# A nanobody against shikimate kinase

The surface that this nanobody covered on shikimate kinase from Paenibacillus oryzisoli was made up of helices and nearby loops, with hydrophobic side chains lying among acidic ones. All three of the binder's complementarity-determining regions (CDRs) reached it in the starting model.

Target sequence: MNIVLIGMSGAGKSTLGVLLAKALGMDFVDTDIVIQKREGKLLQEIIDHDGIERFLAIEESTVSELQLKDCVISTGGSVIYSDKAMNILQQHGQIIYLHVPYEEIQRRLINVTTRGIVIKKGNTLKDVYEERVPLYTKFSDITIDCSNKDIEQCISEMIKKVQGRH

Starting nanobody: QVQLQESGGGLVQAGGSLRLSCAASGRSVRFLKLGWYRQAPGKERELVATIFFSGITNYADSVRGRFTIARDNAKNTVYLQMNSLNPEDTAVYYCNARDINILLFTGVDYWGQGTQVTVSS

Residues are numbered sequentially along each chain, without an antibody numbering scheme. Every structure and every effect on binding described here was computed, and none was measured. Each variant carried one substitution and was compared with the incumbent, the best design up to that point.

## CDR2 and the target's Asp127 and Glu131

Asparagine in place of the binder's Phe52 was predicted to be severely damaging. The phenylalanine had rested against the target's Asp127 and Glu131, and the variant could not be placed on the target with confidence. A small amide probably could not replace the broad packing face of the ring.

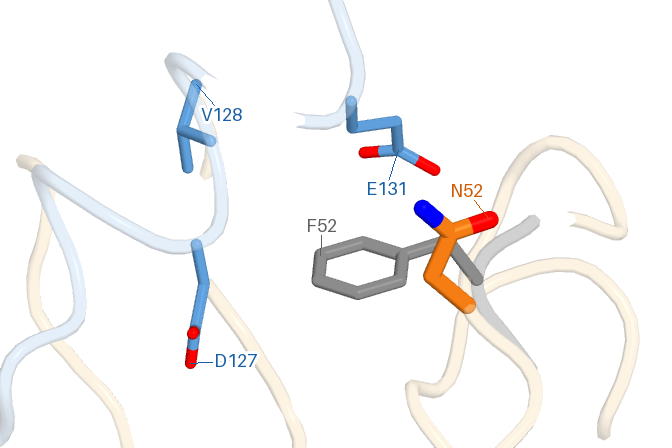
Asparagine in place of Phe52 near Asp127, Val128 and Glu131, with the old side chain gray, the new one orange and target residues blue. Here and below, any dashes link polar atoms that lie close in one sampled model; the description keeps to bonds found in a majority of the models.

With asparagine in place of the binder's Ser54, predicted affinity was also far lower. Serine had fitted against the target's Glu131 and hydrogen-bonded to it, including through the backbone, whereas the variant had no reliable pose. Asparagine can donate hydrogen bonds too, but its greater reach may have been unsuited to such close spacing.

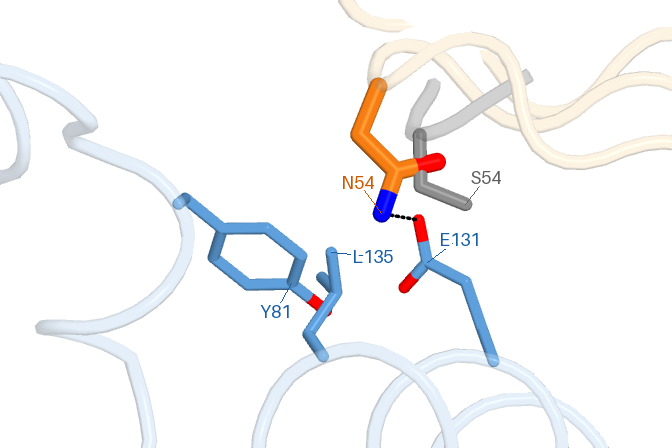
Asparagine in place of Ser54, with the target's Tyr81, Glu131 and Leu135.

## The hydrophobic residues of CDR3

Alanine in place of Leu103 in the binder scored below the incumbent. Leucine had packed against the target's Leu43, Gln44 and Ile47. The variant's position on the target was uncertain, but a methyl group would presumably leave much of that largely nonpolar patch uncovered.

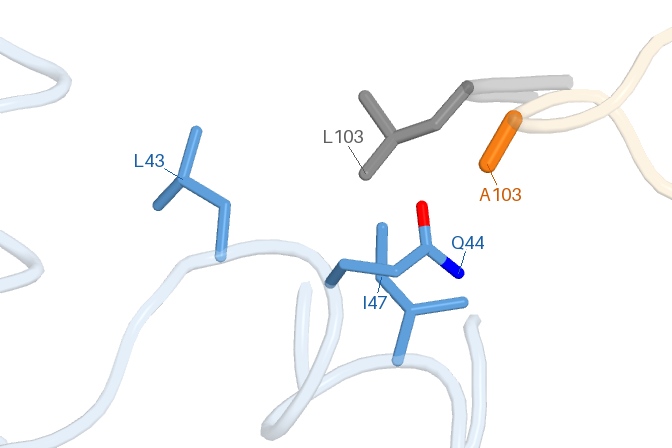
Alanine in place of Leu103, beside the target's Leu43, Gln44 and Ile47.

Histidine in place of the binder's Phe105 was expected to give a much weaker binder. The phenyl ring had sat among the target's Met8, Leu109, Leu125 and Val128, and no dependable complex emerged without it. A smaller, more polar ring was probably a poor match for these hydrophobic neighbours.

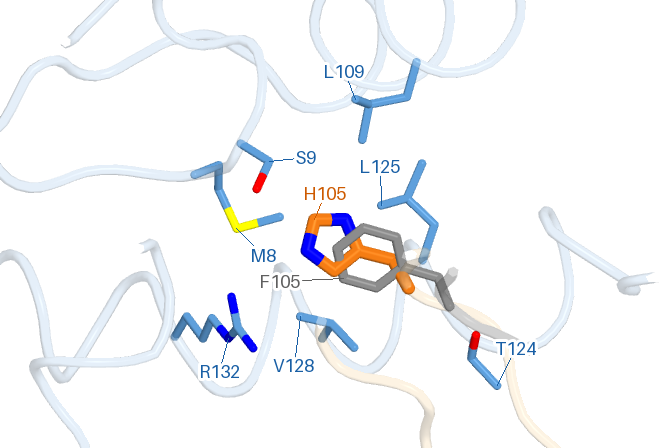
Histidine in place of Phe105, among target residues including Met8, Leu109, Leu125 and Val128.

## Where CDR1 and CDR3 met the target

Leucine in place of Lys33, in the binder's CDR1, was predicted to be tolerated, and the incumbent stayed. Lysine had formed a salt bridge with the target's Asp127, while leucine simply packed against that residue. Packing apparently made up for the lost charge pair, which may have been worth little if exposed to water.

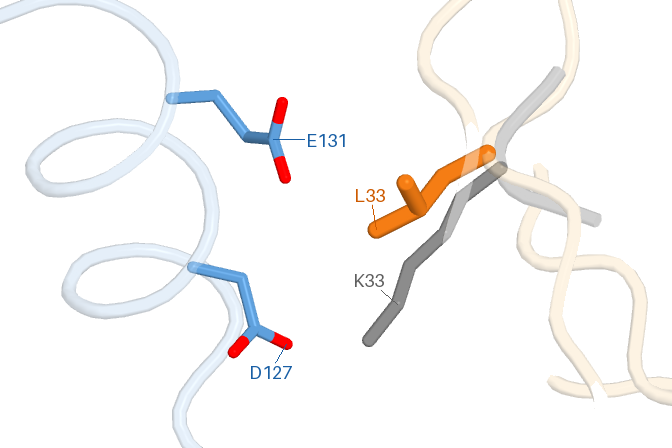
Leucine in place of Lys33, with the target's Asp127 and Glu131.

Methionine in place of Ile102, in CDR3, scored about level with the incumbent and was not kept. Isoleucine had touched the target's Ile52 and Phe55. Methionine still reached Ile52 but exchanged Phe55 for Tyr81 and Val128, which suggested that a flexible nonpolar chain could find equivalent packing nearby.

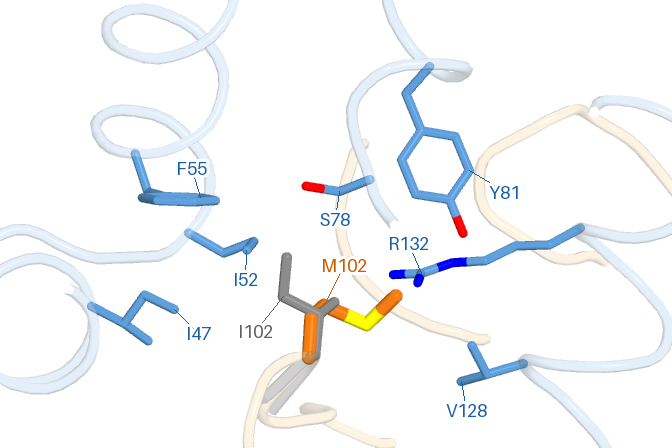
Methionine in place of Ile102, near target residues including Ile52, Phe55, Tyr81 and Val128.

Isoleucine in place of the binder's Phe105 scored far below the incumbent. The ring's contacts with the target's Met8, Leu109, Leu125 and Val128 gave way to an unresolved binding mode. Since isoleucine is thoroughly nonpolar, the site seemed to require size or flatness as well.

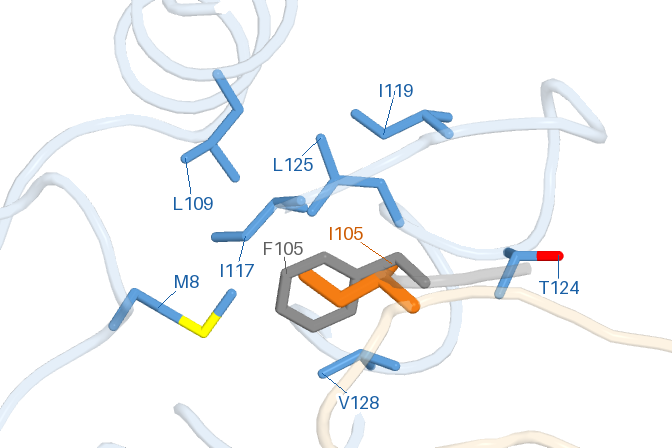
Isoleucine in place of Phe105, among target residues including Met8, Leu109, Leu125 and Val128.

Predicted affinity was lower with phenylalanine in place of Ile100, also in CDR3. Isoleucine had leaned on the target's Thr124, and the variant lacked a trustworthy pose. The ring may have been too bulky for that space.

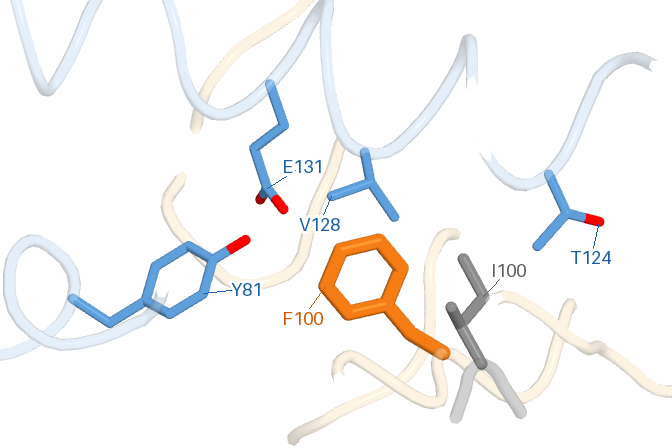
Phenylalanine in place of Ile100, with the target's Tyr81, Thr124, Val128 and Glu131.

Isoleucine in place of the binder's Lys33 was predicted to be damaging. It removed the charge that had paired with the target's Asp127, and the modelled complex became uncertain. Leucine had been accepted here, so shape may have mattered: isoleucine branches next to the backbone and perhaps could not offer the same compensating packing.

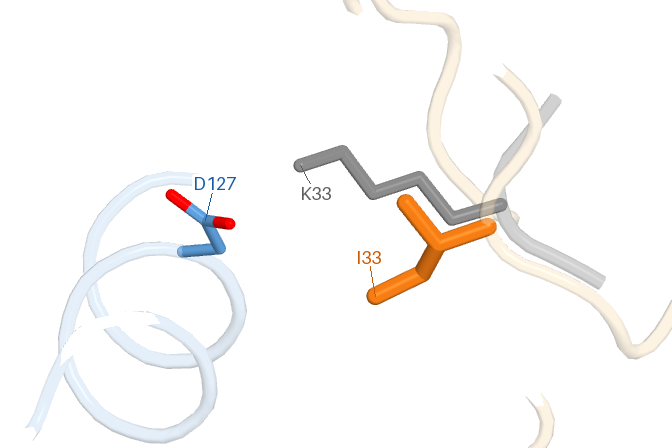
Isoleucine in place of Lys33, opposite the target's Asp127.

Arginine in place of Lys33 was predicted to be advantageous, and this variant became the incumbent. Arginine kept the salt bridge to the target's Asp127 and also packed against it. Its long chain and flat guanidinium group seemed to combine what lysine and leucine had each supplied separately.

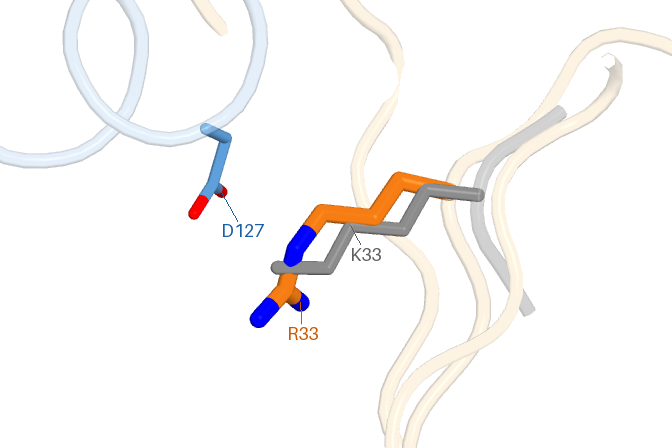
Arginine in place of Lys33, opposite the target's Asp127.

On this Arg33 background, leucine in place of the binder's Phe105 gave a far lower predicted affinity. The incumbent's ring touched the target's Ser9 as well as Met8, Leu109, Leu125 and Val128, while the leucine variant could not be docked convincingly. Like histidine and isoleucine, leucine probably filled the pocket too poorly.

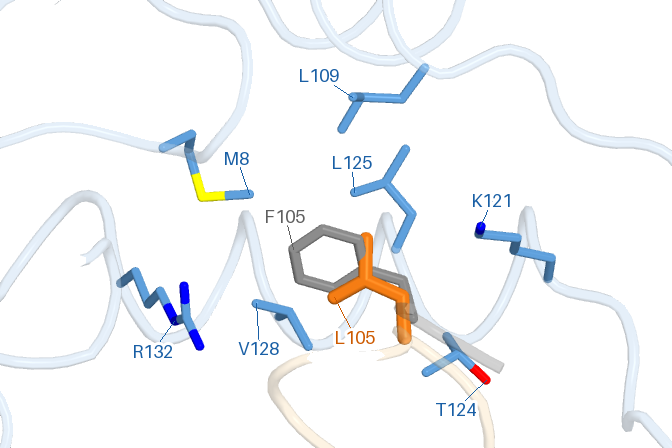
Leucine in place of Phe105, among target residues including Met8, Leu109, Leu125 and Val128.

Phenylalanine in place of the binder's Ile100, tried again with Arg33 present, scored far below the incumbent. Isoleucine now packed against both Thr124 and Val128 of the target, and the ring once more left the pose in doubt. This again suggested limited room.

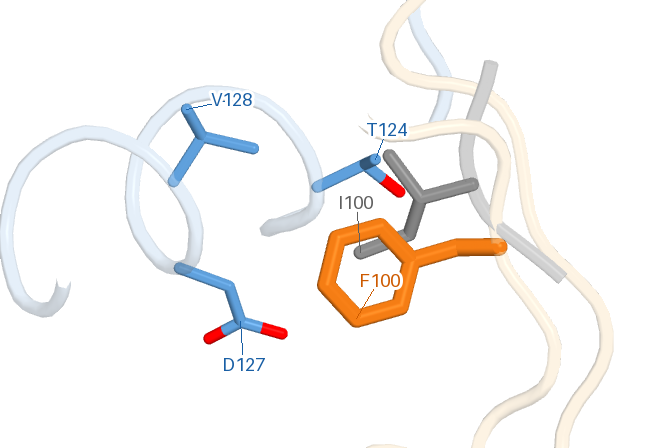
Phenylalanine in place of Ile100, with the target's Thr124, Asp127 and Val128.

## CDR2 and CDR3 beside the target's polar side chains

Leucine in place of Ile56, in the binder's CDR2, was expected to make a weaker binder. Both isomers packed against the target's Glu131, and the binder's Phe53 even gained a backbone hydrogen bond to that glutamate. The contacts did not explain the decline.

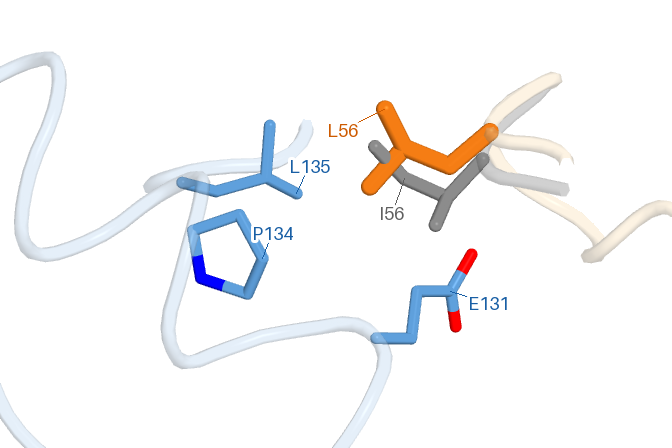
Leucine in place of Ile56, with the target's Glu131, Pro134 and Leu135.

Lysine in place of the binder's Phe52 was predicted to be highly damaging. The ring's neighbours on the target, Asp127 and Glu131, were acidic, yet a positive charge yielded no credible complex. The packing of the ring apparently counted for more than charge complementarity.

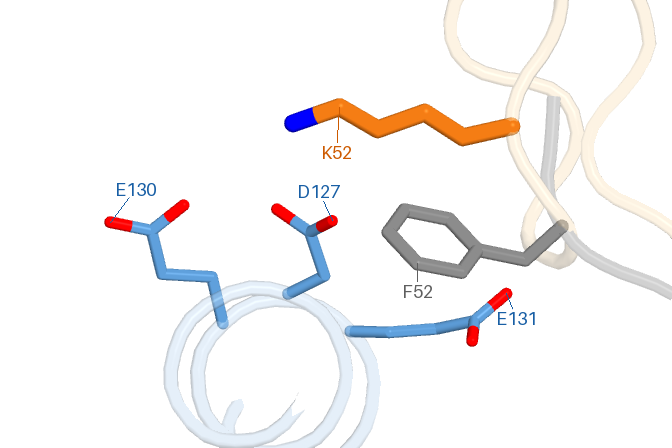
Lysine in place of Phe52, with the target's Asp127, Glu130 and Glu131.

Arginine in place of Leu104, in CDR3, scored above the incumbent and succeeded it, carrying Arg33 along. Leucine had only grazed the target's Gln44 and Lys121. Arginine packed against Gln44 and formed a salt bridge with Asp48, while the binder's Phe53 gained contact with the target's Ile52. A loosely engaged hydrophobic residue had given way to one that could reach a carboxylate, which plausibly explained the gain.

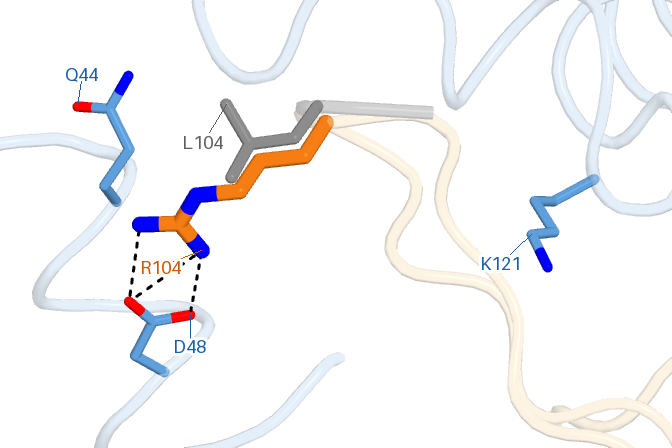
Arginine in place of Leu104, with the target's Gln44, Asp48 and Lys121.

With both arginines present, lysine in place of the binder's Phe52 again scored far below the incumbent. This time the model showed lysine pairing with the target's Glu130 and packing against Glu131, but without the ring's contact with Asp127. The binder's Phe53 gained a backbone hydrogen bond to Glu131 but lost its contact with the target's Ile52. The binder's Arg30 also lost a salt bridge to the target's Glu53, and its Ser54 no longer touched Tyr81. The new charge pair seemed to come at the expense of the surrounding fit.

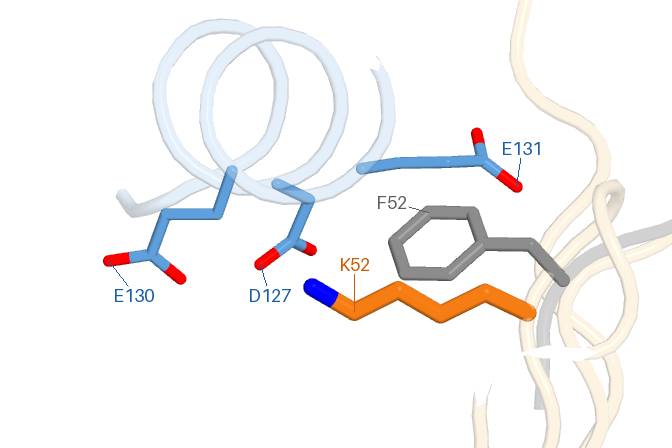
Lysine in place of Phe52 on the background with both arginines, beside the target's Asp127, Glu130 and Glu131.

Tryptophan in place of the binder's Phe52 was also expected to give a much weaker binder. It retained packing on the target's Asp127 and Glu131 and added Val128, while the binder's Phe105 lost contact with the target's Ser9. These small changes hardly accounted for so large a drop, although the bigger ring may have shifted how the binder sat.

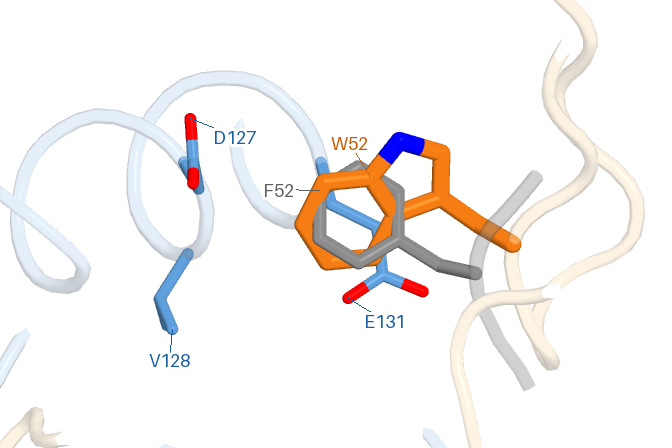
Tryptophan in place of Phe52, with the target's Asp127, Val128 and Glu131.

## The edge of CDR1

Isoleucine in place of the binder's Val29 raised predicted affinity, and the variant became the incumbent. Neither side chain made steady contact with the target, but in CDR3 the binder's Leu103 gained packing against the target's Phe55. The effect was presumably indirect, perhaps through packing within the nanobody, and the contacts did not reveal the mechanism.

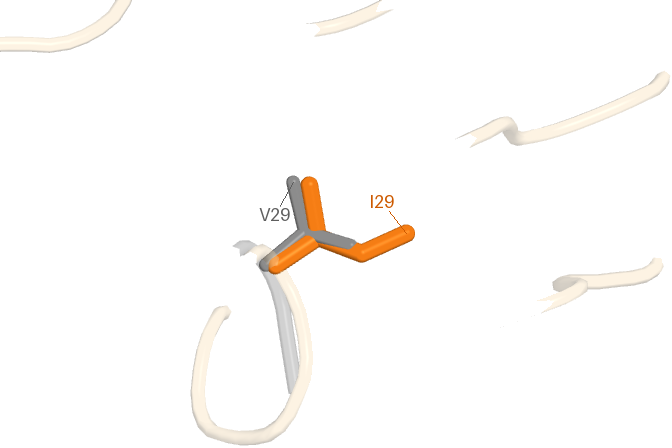
Isoleucine in place of Val29, with no target residue close enough to be drawn.

## The assembled interface

The best design overall carried isoleucine in place of Val29, arginine in place of Lys33 and arginine in place of Leu104. Its predicted affinity was far higher than that of the starting nanobody, and its interface was modelled with confidence.

Final nanobody: QVQLQESGGGLVQAGGSLRLSCAASGRSIRFLRLGWYRQAPGKERELVATIFFSGITNYADSVRGRFTIARDNAKNTVYLQMNSLNPEDTAVYYCNARDINILRFTGVDYWGQGTQVTVSS

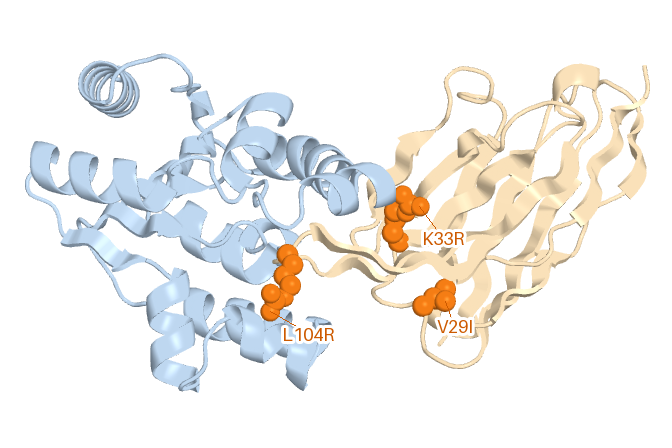
The whole final complex, with the target pale blue, the binder pale orange and the side chains that differ from the start as orange spheres.

The predictions favored a closely fitted hydrophobic centre. The binder's Phe105 belonged among the target's Met8, Leu109, Leu125 and Val128, and its Phe52 against Asp127 and Glu131; every replacement tried at either position was strongly disfavored. In CDR3, the models preferred leucine to alanine at 103 and isoleucine to phenylalanine at 100, while 102 accepted isoleucine or methionine. In CDR2, they preferred a small serine at 54 to hydrogen-bond with the target's Glu131, and isoleucine at 56. Away from direct contact, isoleucine was favored over valine at 29.

Around that centre, the predictions favored arginines facing the target's acids, with Arg33 meeting Asp127 and Arg104 meeting Asp48. The binder's Arg30 and Arg98 also formed salt bridges in the final model, to the target's Glu53 and Asp127 respectively, but were never varied. The changes to avoid, by these predictions, were trading a well-seated ring for a charge, shrinking the hydrophobic anchors, and adding bulk where a side chain already fitted.